# Editing a nanobody against a Phascolarctobacterium phage protein

The target is a phage protein from Phascolarctobacterium.

Target sequence: MAGLAKEFEQLGCWESATEEENIVIYGMDFEDEKVFIVFTDDMGKTPVDAKASLVAACYSEDDCFYWGKELENFAAWQHMCNEYKPGSSALLHALEVYELPKNKTK

Starting nanobody, numbered sequentially along the chain: QVQLAESGGGLVQPGGSLRLSCSASGGLDGINAMGWYRQAPGKQRELVASIDLIFPSGTNYADSVKGRFTISRDNVEKRVYLEMNNLKPEDTAVYYCNALYLSDDYWGQGTQVTVSS

Predicted complex (target, then binder):
Amino acid sequence: MAGLAKEFEQLGCWESATEEENIVIYGMDFEDEKVFIVFTDDMGKTPVDAKASLVAACYSEDDCFYWGKELENFAAWQHMCNEYKPGSSALLHALEVYELPKNKTK
Amino acid sequence: QVQLAESGGGLVQPGGSLRLSCSASGGLDGINAMGWYRQAPGKQRELVASIDLIFPSGTNYADSVKGRFTISRDNVEKRVYLEMNNLKPEDTAVYYCNALYLSDDYWGQGTQVTVSS
């Protein structure tokens, strides 16, 4: 349940419970763009395995889904956060244009 | 690849009720949002109702169906439902299930709903 909670927190993400029992999500607000990003695993559940695919989904402040991205793993997200300031427009853009490495196609 | 299957359409008299059901291949896990659209002859396809699968309180309805239609999900049966009550002739249309997964949207084949005396 709390396998990556500290790791997400250290990168500036918040944590939130959902209405579904035992599902916790992580997210980050982008104030200038008036959106937030939510992180789940590829099944829409709590991400607990740093080596598994990580899904980032972008929502409006009114909880309207905009787009989603599959990240290779937690390290891909960590790398972006090391290069760009948490919550910055540059970080959001890097996420929005992210593409999976070519040799990780399924 | 997500494949959607609708059921529950049919012929009903004005004031009647129907319950549409939609299932997705592989279940609902990972899908961001689902909804129902409808298209009557000679009209453009329009949103009827939608539900966010991450934030379930995120439901939306067309003004013409508010108070009469209810969208819901069932995580045990892995289905999304549209409960249609107090049906009117103007609700006659083909109803399509829609799912949003990452940057893609998926559509069912549609189910006919006919409201006629």

All structures and binding effects described here are computer predictions, not measurements.

## Round 1: Y101I and L102E

Together, Y101I and L102E in CDR3 are predicted to be harmful. In the parent, here the starting nanobody, Y101 only grazes target D42, while L102 rests against target V55 and G68. Burying a charged glutamate there could be costly, but the variant has no reliable pose and the two edits cannot be separated.

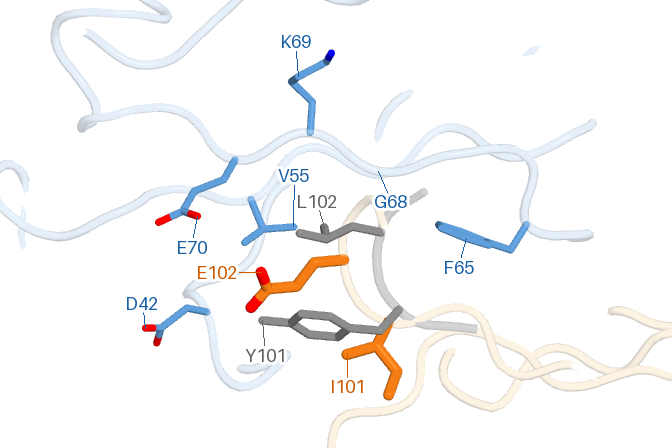
L102E and Y101I near target D42, V55 and G68, with old side chains in gray, new ones in orange and target residues in blue. Throughout, dashed lines are the polar contacts of just the one model drawn; the discussion ignores those that don't recur across predictions.

## Round 2: D52V and L102F

With D52V in CDR2 and L102F in CDR3, the nanobody is predicted to bind much more weakly. The parent's D52 lies against target Y59 and hydrogen-bonds to it, which a valine side chain cannot do. Phenylalanine also brings a rigid ring to the target's V55 and G68. With no dependable pose, either edit could be responsible.

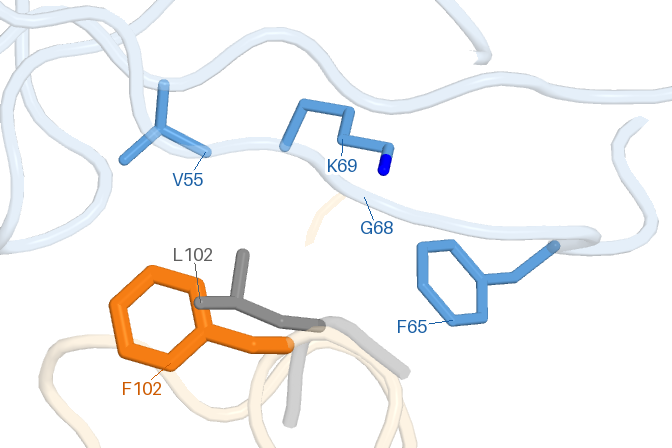
L102F beside target V55, F65, G68 and K69, with the variant laid onto the parent's pose.

## Round 3: D52Q and S103P

The pairing of D52Q and S103P is predicted to be harmful. Glutamine can still form hydrogen bonds, but it is longer than aspartate and may not meet target Y59 in the same way. Proline constrains the CDR3 backbone where S103 brushes target W67 and G68. The variant's placement is too uncertain to check either idea.

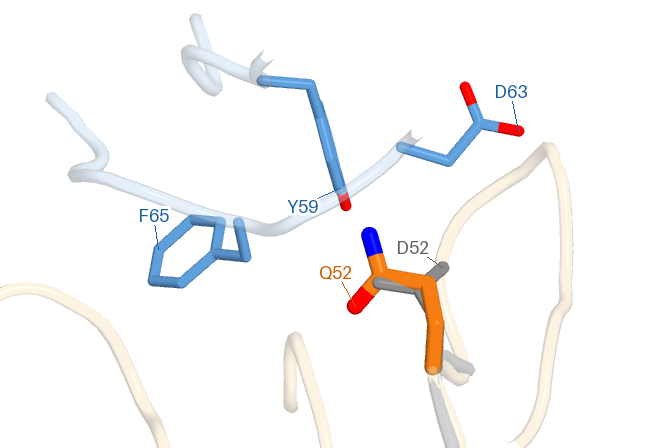
D52Q near target Y59, D63 and F65, with the variant superimposed on the parent's pose.

## Round 4: S103A

On its own, S103A is predicted to weaken binding. It removes just a hydroxyl from a residue that hardly meets target W67 and G68, yet the variant has no reliable pose. So faint a contact does not explain the loss, though the serine may help shape CDR3.

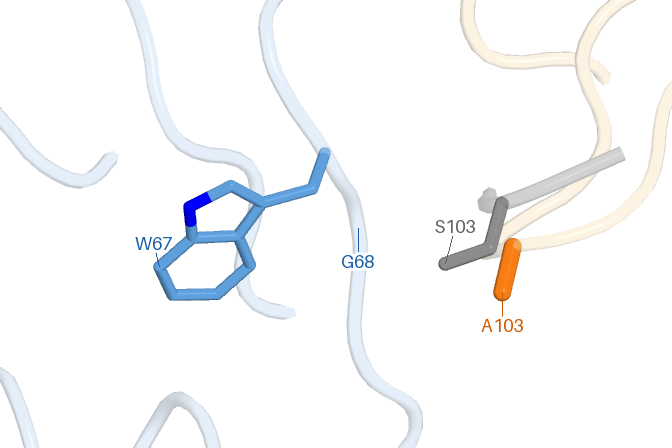
S103A next to target W67 and G68.

## Round 5: D52Y and S57N

Two CDR2 edits, D52Y and S57N, are together predicted to be very harmful. Tyrosine puts a large ring where the short aspartate meets target Y59, and asparagine enlarges a serine that skims target E19. Crowding is plausible, but no trustworthy pose emerges. Every variant so far that replaces D52 has lost ground, always alongside another edit.

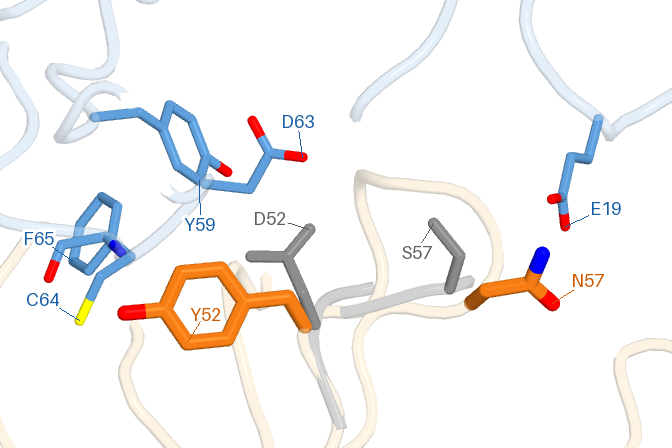
D52Y and S57N near target E19, Y59 and D63, with the variant laid onto the parent's pose.

## Round 6: Y101R

The Y101R variant is predicted to bind more tightly. Where the CDR3 tyrosine made only glancing contact with target D42, arginine hydrogen-bonds to that residue's backbone. A long, flexible hydrogen-bond donor with a positive charge plausibly suits this acidic loop, although no salt bridge appears. Y101R is carried forward into the new parent.

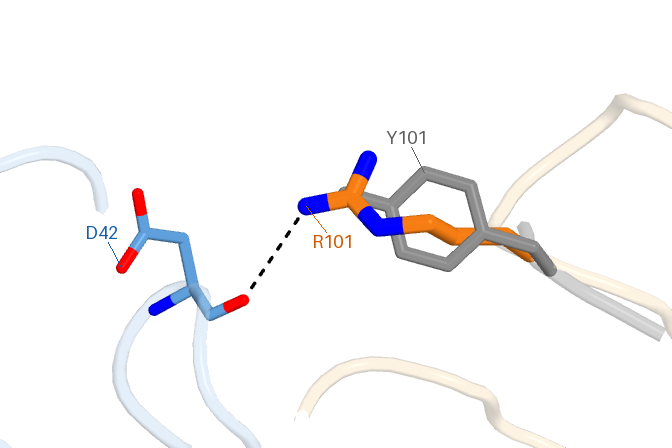
Y101R beside target D42.

## Round 7: A33Y

A33Y, in CDR1, is predicted to be strongly harmful. The parent's alanine sits against target F65, and with tyrosine in its place the nanobody has no well-defined pose. If a methyl group already reaches the target, there is probably too little room for a whole aromatic ring.

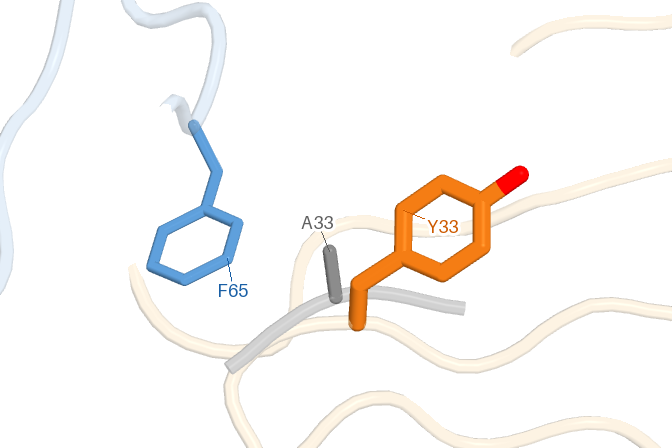
A33Y next to target F65.

## Round 8: L102Y

L102Y is predicted to be harmless, but no better than the parent. Leucine contacts target V55, G68 and K69. Tyrosine keeps V55 and G68, trades K69 for D42 and E70, and makes a backbone-to-backbone hydrogen bond with G68. The site evidently has room for a ring, but the wider reach brings no predicted gain, so L102 stays.

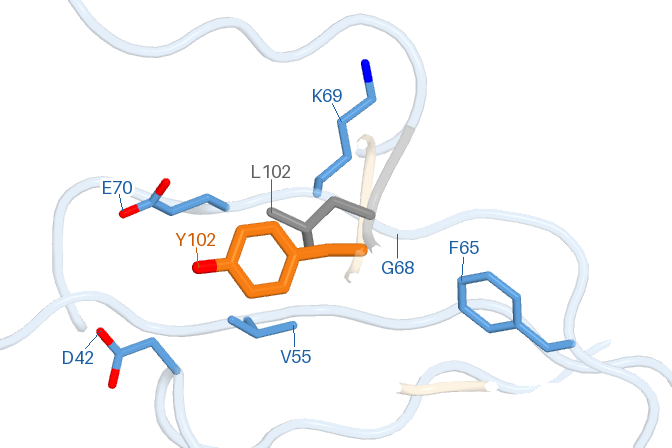
L102Y among target D42, V55, G68, K69 and E70.

## Round 9: A33V and G58I

With A33V in CDR1 and G58I in CDR2, the nanobody is predicted to bind far more tightly. Valine keeps the contact with target F65 and may fill the space better than alanine without tyrosine's bulk. G58 scarcely reached target D62 and D63, whereas isoleucine has a side chain to lay against D63.

The surroundings adjust too. Binder S57 gains backbone and side-chain hydrogen bonds to target E19, and framework N75 bonds to target E20. Binder F55 draws away from target F36 and D63, and binder P56 from E19. Neither edit can be credited alone, and both join the parent.

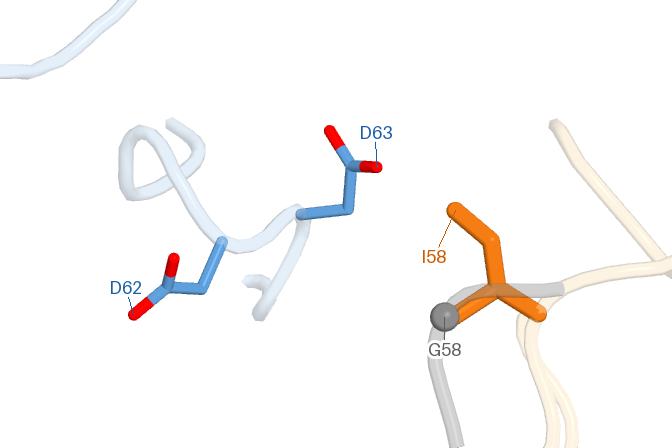
G58I beside target D62 and D63.

## Round 10: S57Y and L102G

Combining S57Y and L102G is predicted to be very harmful. Tyrosine replaces the small serine that now hydrogen-bonds to target E19. Glycine removes the side chain covering target V55, G68 and K69, and may loosen the backbone that bonds to G68 in this parent. Two separate anchors are probably disturbed, though there is no reliable pose to show it.

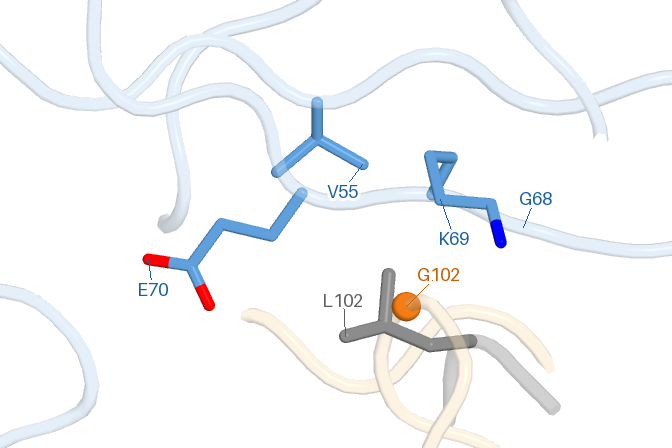
L102G near target V55, G68, K69 and E70.

## Round 11: F55V and I58R

The variant carrying F55V and I58R is predicted to bind much more weakly. In CDR2, F55 spans a hydrophobic patch formed by target I25, V38 and Y59, and the smaller valine reaches only Y59. Arginine still lies against target D63 but forms no salt bridge, so opposite charges alone do not guarantee a pairing.

Binder P56 regains contact with target E19, but the backbone hydrogen bonds from binder S57 to E19 and from binder L102 to target G68 disappear. The cost may therefore extend beyond the edited sites.

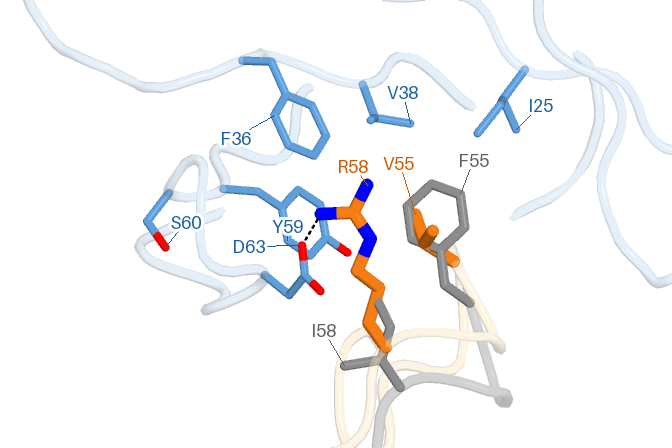
F55V and I58R near target I25, V38, Y59 and D63.

## Round 12: S57G and L100K

Together, S57G and L100K are predicted to be harmless, leaving binding about unchanged. Glycine gives up the serine's side-chain hydrogen bond to target E19 but keeps the backbone one. In CDR3, lysine largely loses leucine's contact with target F65. The contacts do not explain why these losses cost so little, and neither edit is kept.

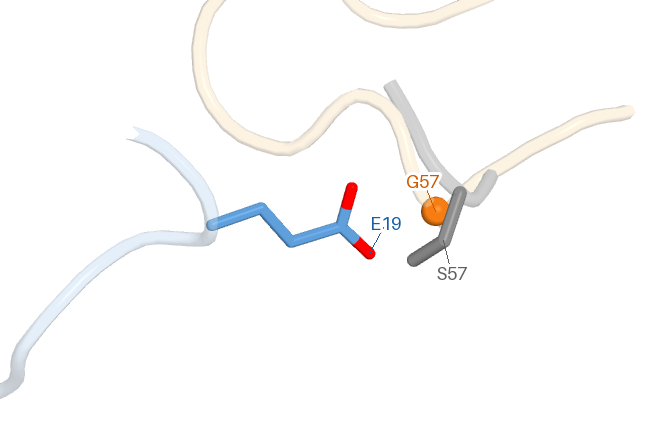
S57G beside target E19.

## Round 13: F55I

F55I is predicted to make little difference. Isoleucine holds on to target I25 and Y59 but lets go of V38, and binder S57 loses its hydrogen bonds to target E19. New contacts, from binder I54 to target G44 and from binder I58 to target Y59, may compensate. An aromatic ring seems dispensable here, but with no predicted gain the parent keeps F55.

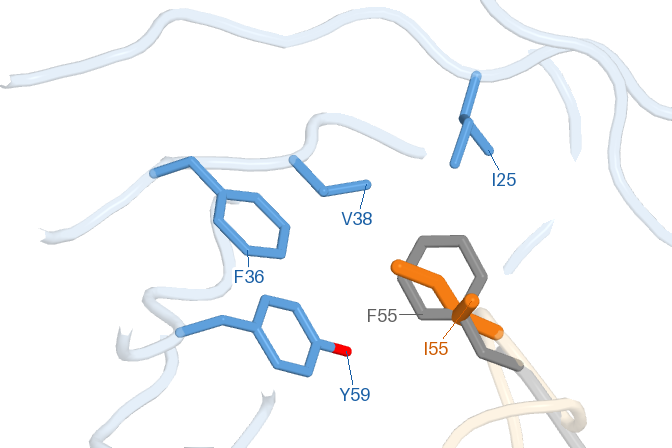
F55I against target I25, F36, V38 and Y59.

## Round 14: P56R

The CDR2 edit P56R is predicted to be harmful. Proline only brushes target E19 in this parent, and arginine merely skims target S16, E19 and D63 without pairing with either acid. Binder F55 picks up target F36, while binder S57 loses its backbone bond to E19. Proline's value may lie in holding the loop in shape.

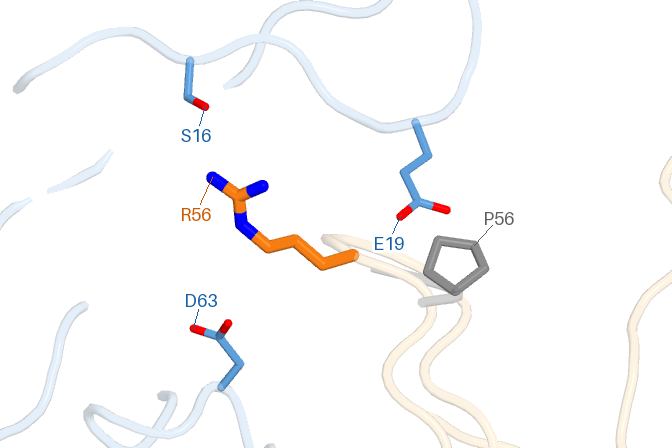
P56R near target S16, E19 and D63, with the parent laid onto the variant's pose.

## Round 15: I31L and L100I

Swapping two isomers, I31L in CDR1 and L100I in CDR3, is predicted to be helpful. Position 31 has no consistent contact with the target before or after, and position 100 sits against target F65 in both designs. The contacts thus leave the gain unexplained, although different branching could refine the fit or the loop shapes. Both edits pass into the parent.

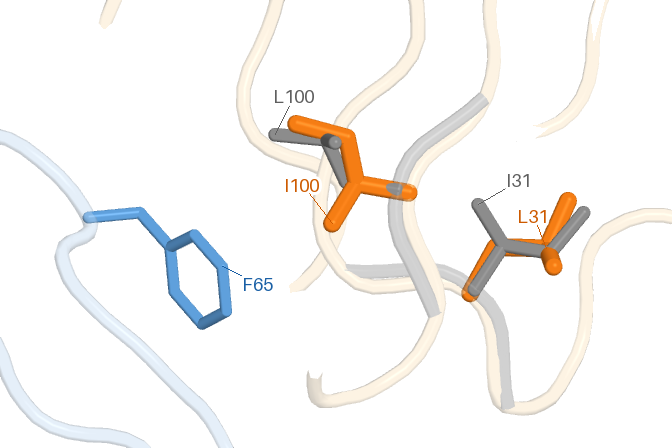
L100I and I31L, shown with target F65.

## Round 16: P56I

With P56I, the nanobody is predicted to bind far more weakly. The current parent's proline rests against target E19, which isoleucine hardly reaches. Binder F55 again picks up target F36, and binder L102 loses its backbone bond to target G68. Since a charged and a hydrophobic replacement both fare poorly, proline's backbone constraint looks like the useful feature.

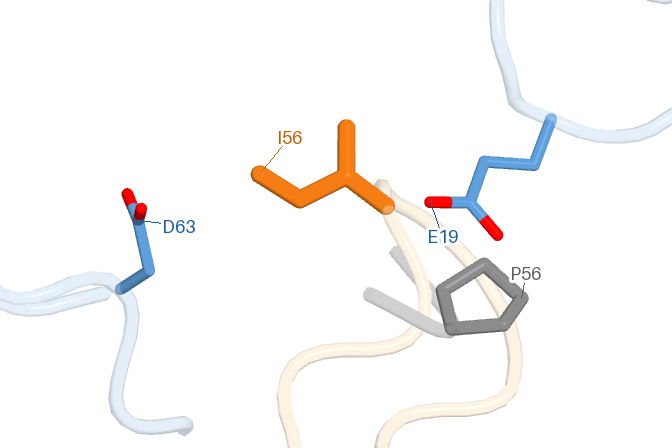
P56I near target E19 and D63, with the parent superimposed on the variant's pose.

## Round 17: D29L and D52V

D29L in CDR1 and D52V in CDR2 are jointly predicted to be harmful. D29 lies against target M43 and forms a salt bridge with target K45. The uncharged leucine leaves both for target E20. Valine at 52 still touches target Y59, but without the hydrogen bond.

CDR2 also rearranges. Binder F55 exchanges target I25 and V38 for F36 and D63, binder I54 meets Y59, and binder S57 loses its backbone bond to target E19. The two aspartates may help position the loops, though their separate contributions are unknown.

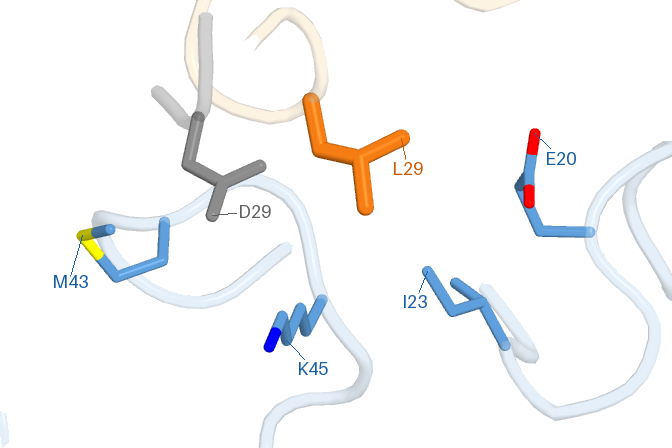
D29L near target E20, I23, M43 and K45.

## Round 18: S57G and L102M

S57G combined with L102M is predicted to be strongly harmful. This time glycine keeps no hydrogen bond to target E19. Methionine still covers target V55 and G68, but trades K69 for E70 and lacks the backbone bond to G68. S57G was tolerated in round 12, which casts suspicion on methionine, but both the parent and the accompanying edit were different then.

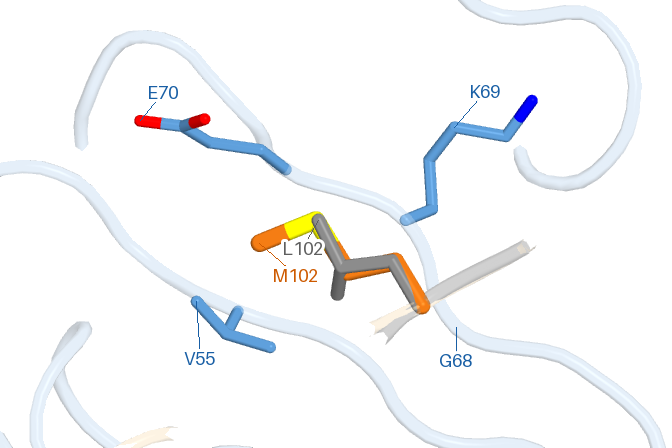
L102M among target V55, G68, K69 and E70.

## Round 19: D29W and F55Y

The variant with D29W and F55Y is predicted to bind much more weakly. Tyrosine preserves phenylalanine's contacts with target I25, V38 and Y59. Tryptophan abandons target M43 and the K45 salt bridge for target D42 and E70. The backbone bond of binder G30 slips from M43 to D42, and binder N75 loses its bond to target E20. This points to a displaced CDR1, though adding a hydroxyl at the hydrophobic patch could also be costly.

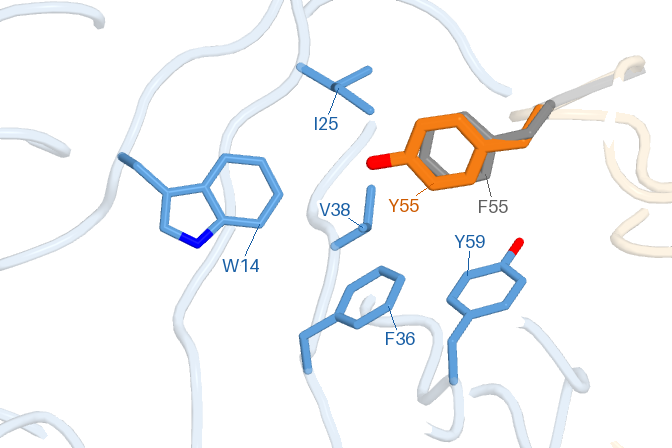
F55Y near target W14, I25, F36, V38 and Y59.

## The final design

The best design is the one from round 15, carrying I31L, A33V, G58I, L100I and Y101R. It has a confidently modelled interface and is predicted to bind far more tightly than the starting nanobody.

Final sequence: QVQLAESGGGLVQPGGSLRLSCSASGGLDGLNVMGWYRQAPGKQRELVASIDLIFPSITNYADSVKGRFTISRDNVEKRVYLEMNNLKPEDTAVYYCNAIRLSDDYWGQGTQVTVSS

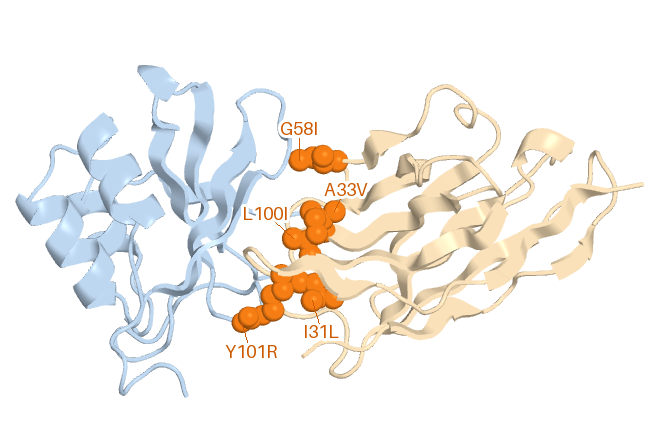
The whole final complex, with the target in pale blue, the binder in pale orange and the side chains that differ from the start as orange spheres.

## What this target wants from a binder

The predictions favor compact hydrophobic side chains around target F65: valine at binder position 33 and isoleucine at 100, alongside N32. Target I25, V38 and Y59 suit phenylalanine or isoleucine at binder position 55, while target V55 and G68 suit leucine or tyrosine at 102. Isoleucine at 58 supplies a contact with target D63.

Polar contacts appear to hold these patches in register. Binder D29 pairs with target K45, binder G30 bonds to the backbone of target M43, and binder D52 bonds to target Y59. Binder S57 meets target E19, and framework R73 and N75 engage target E20. Arginine is favored over tyrosine at 101, although its bond to target D42 is not a steady feature of the final model.

The clearest edits to avoid, each predicted to be harmful on its own, are tyrosine at 33, arginine or isoleucine in place of P56, and alanine in place of S103. Replacing D29 or D52, or putting glutamate, glycine, methionine or phenylalanine at 102, also looks unfavorable, but that evidence comes only from paired edits.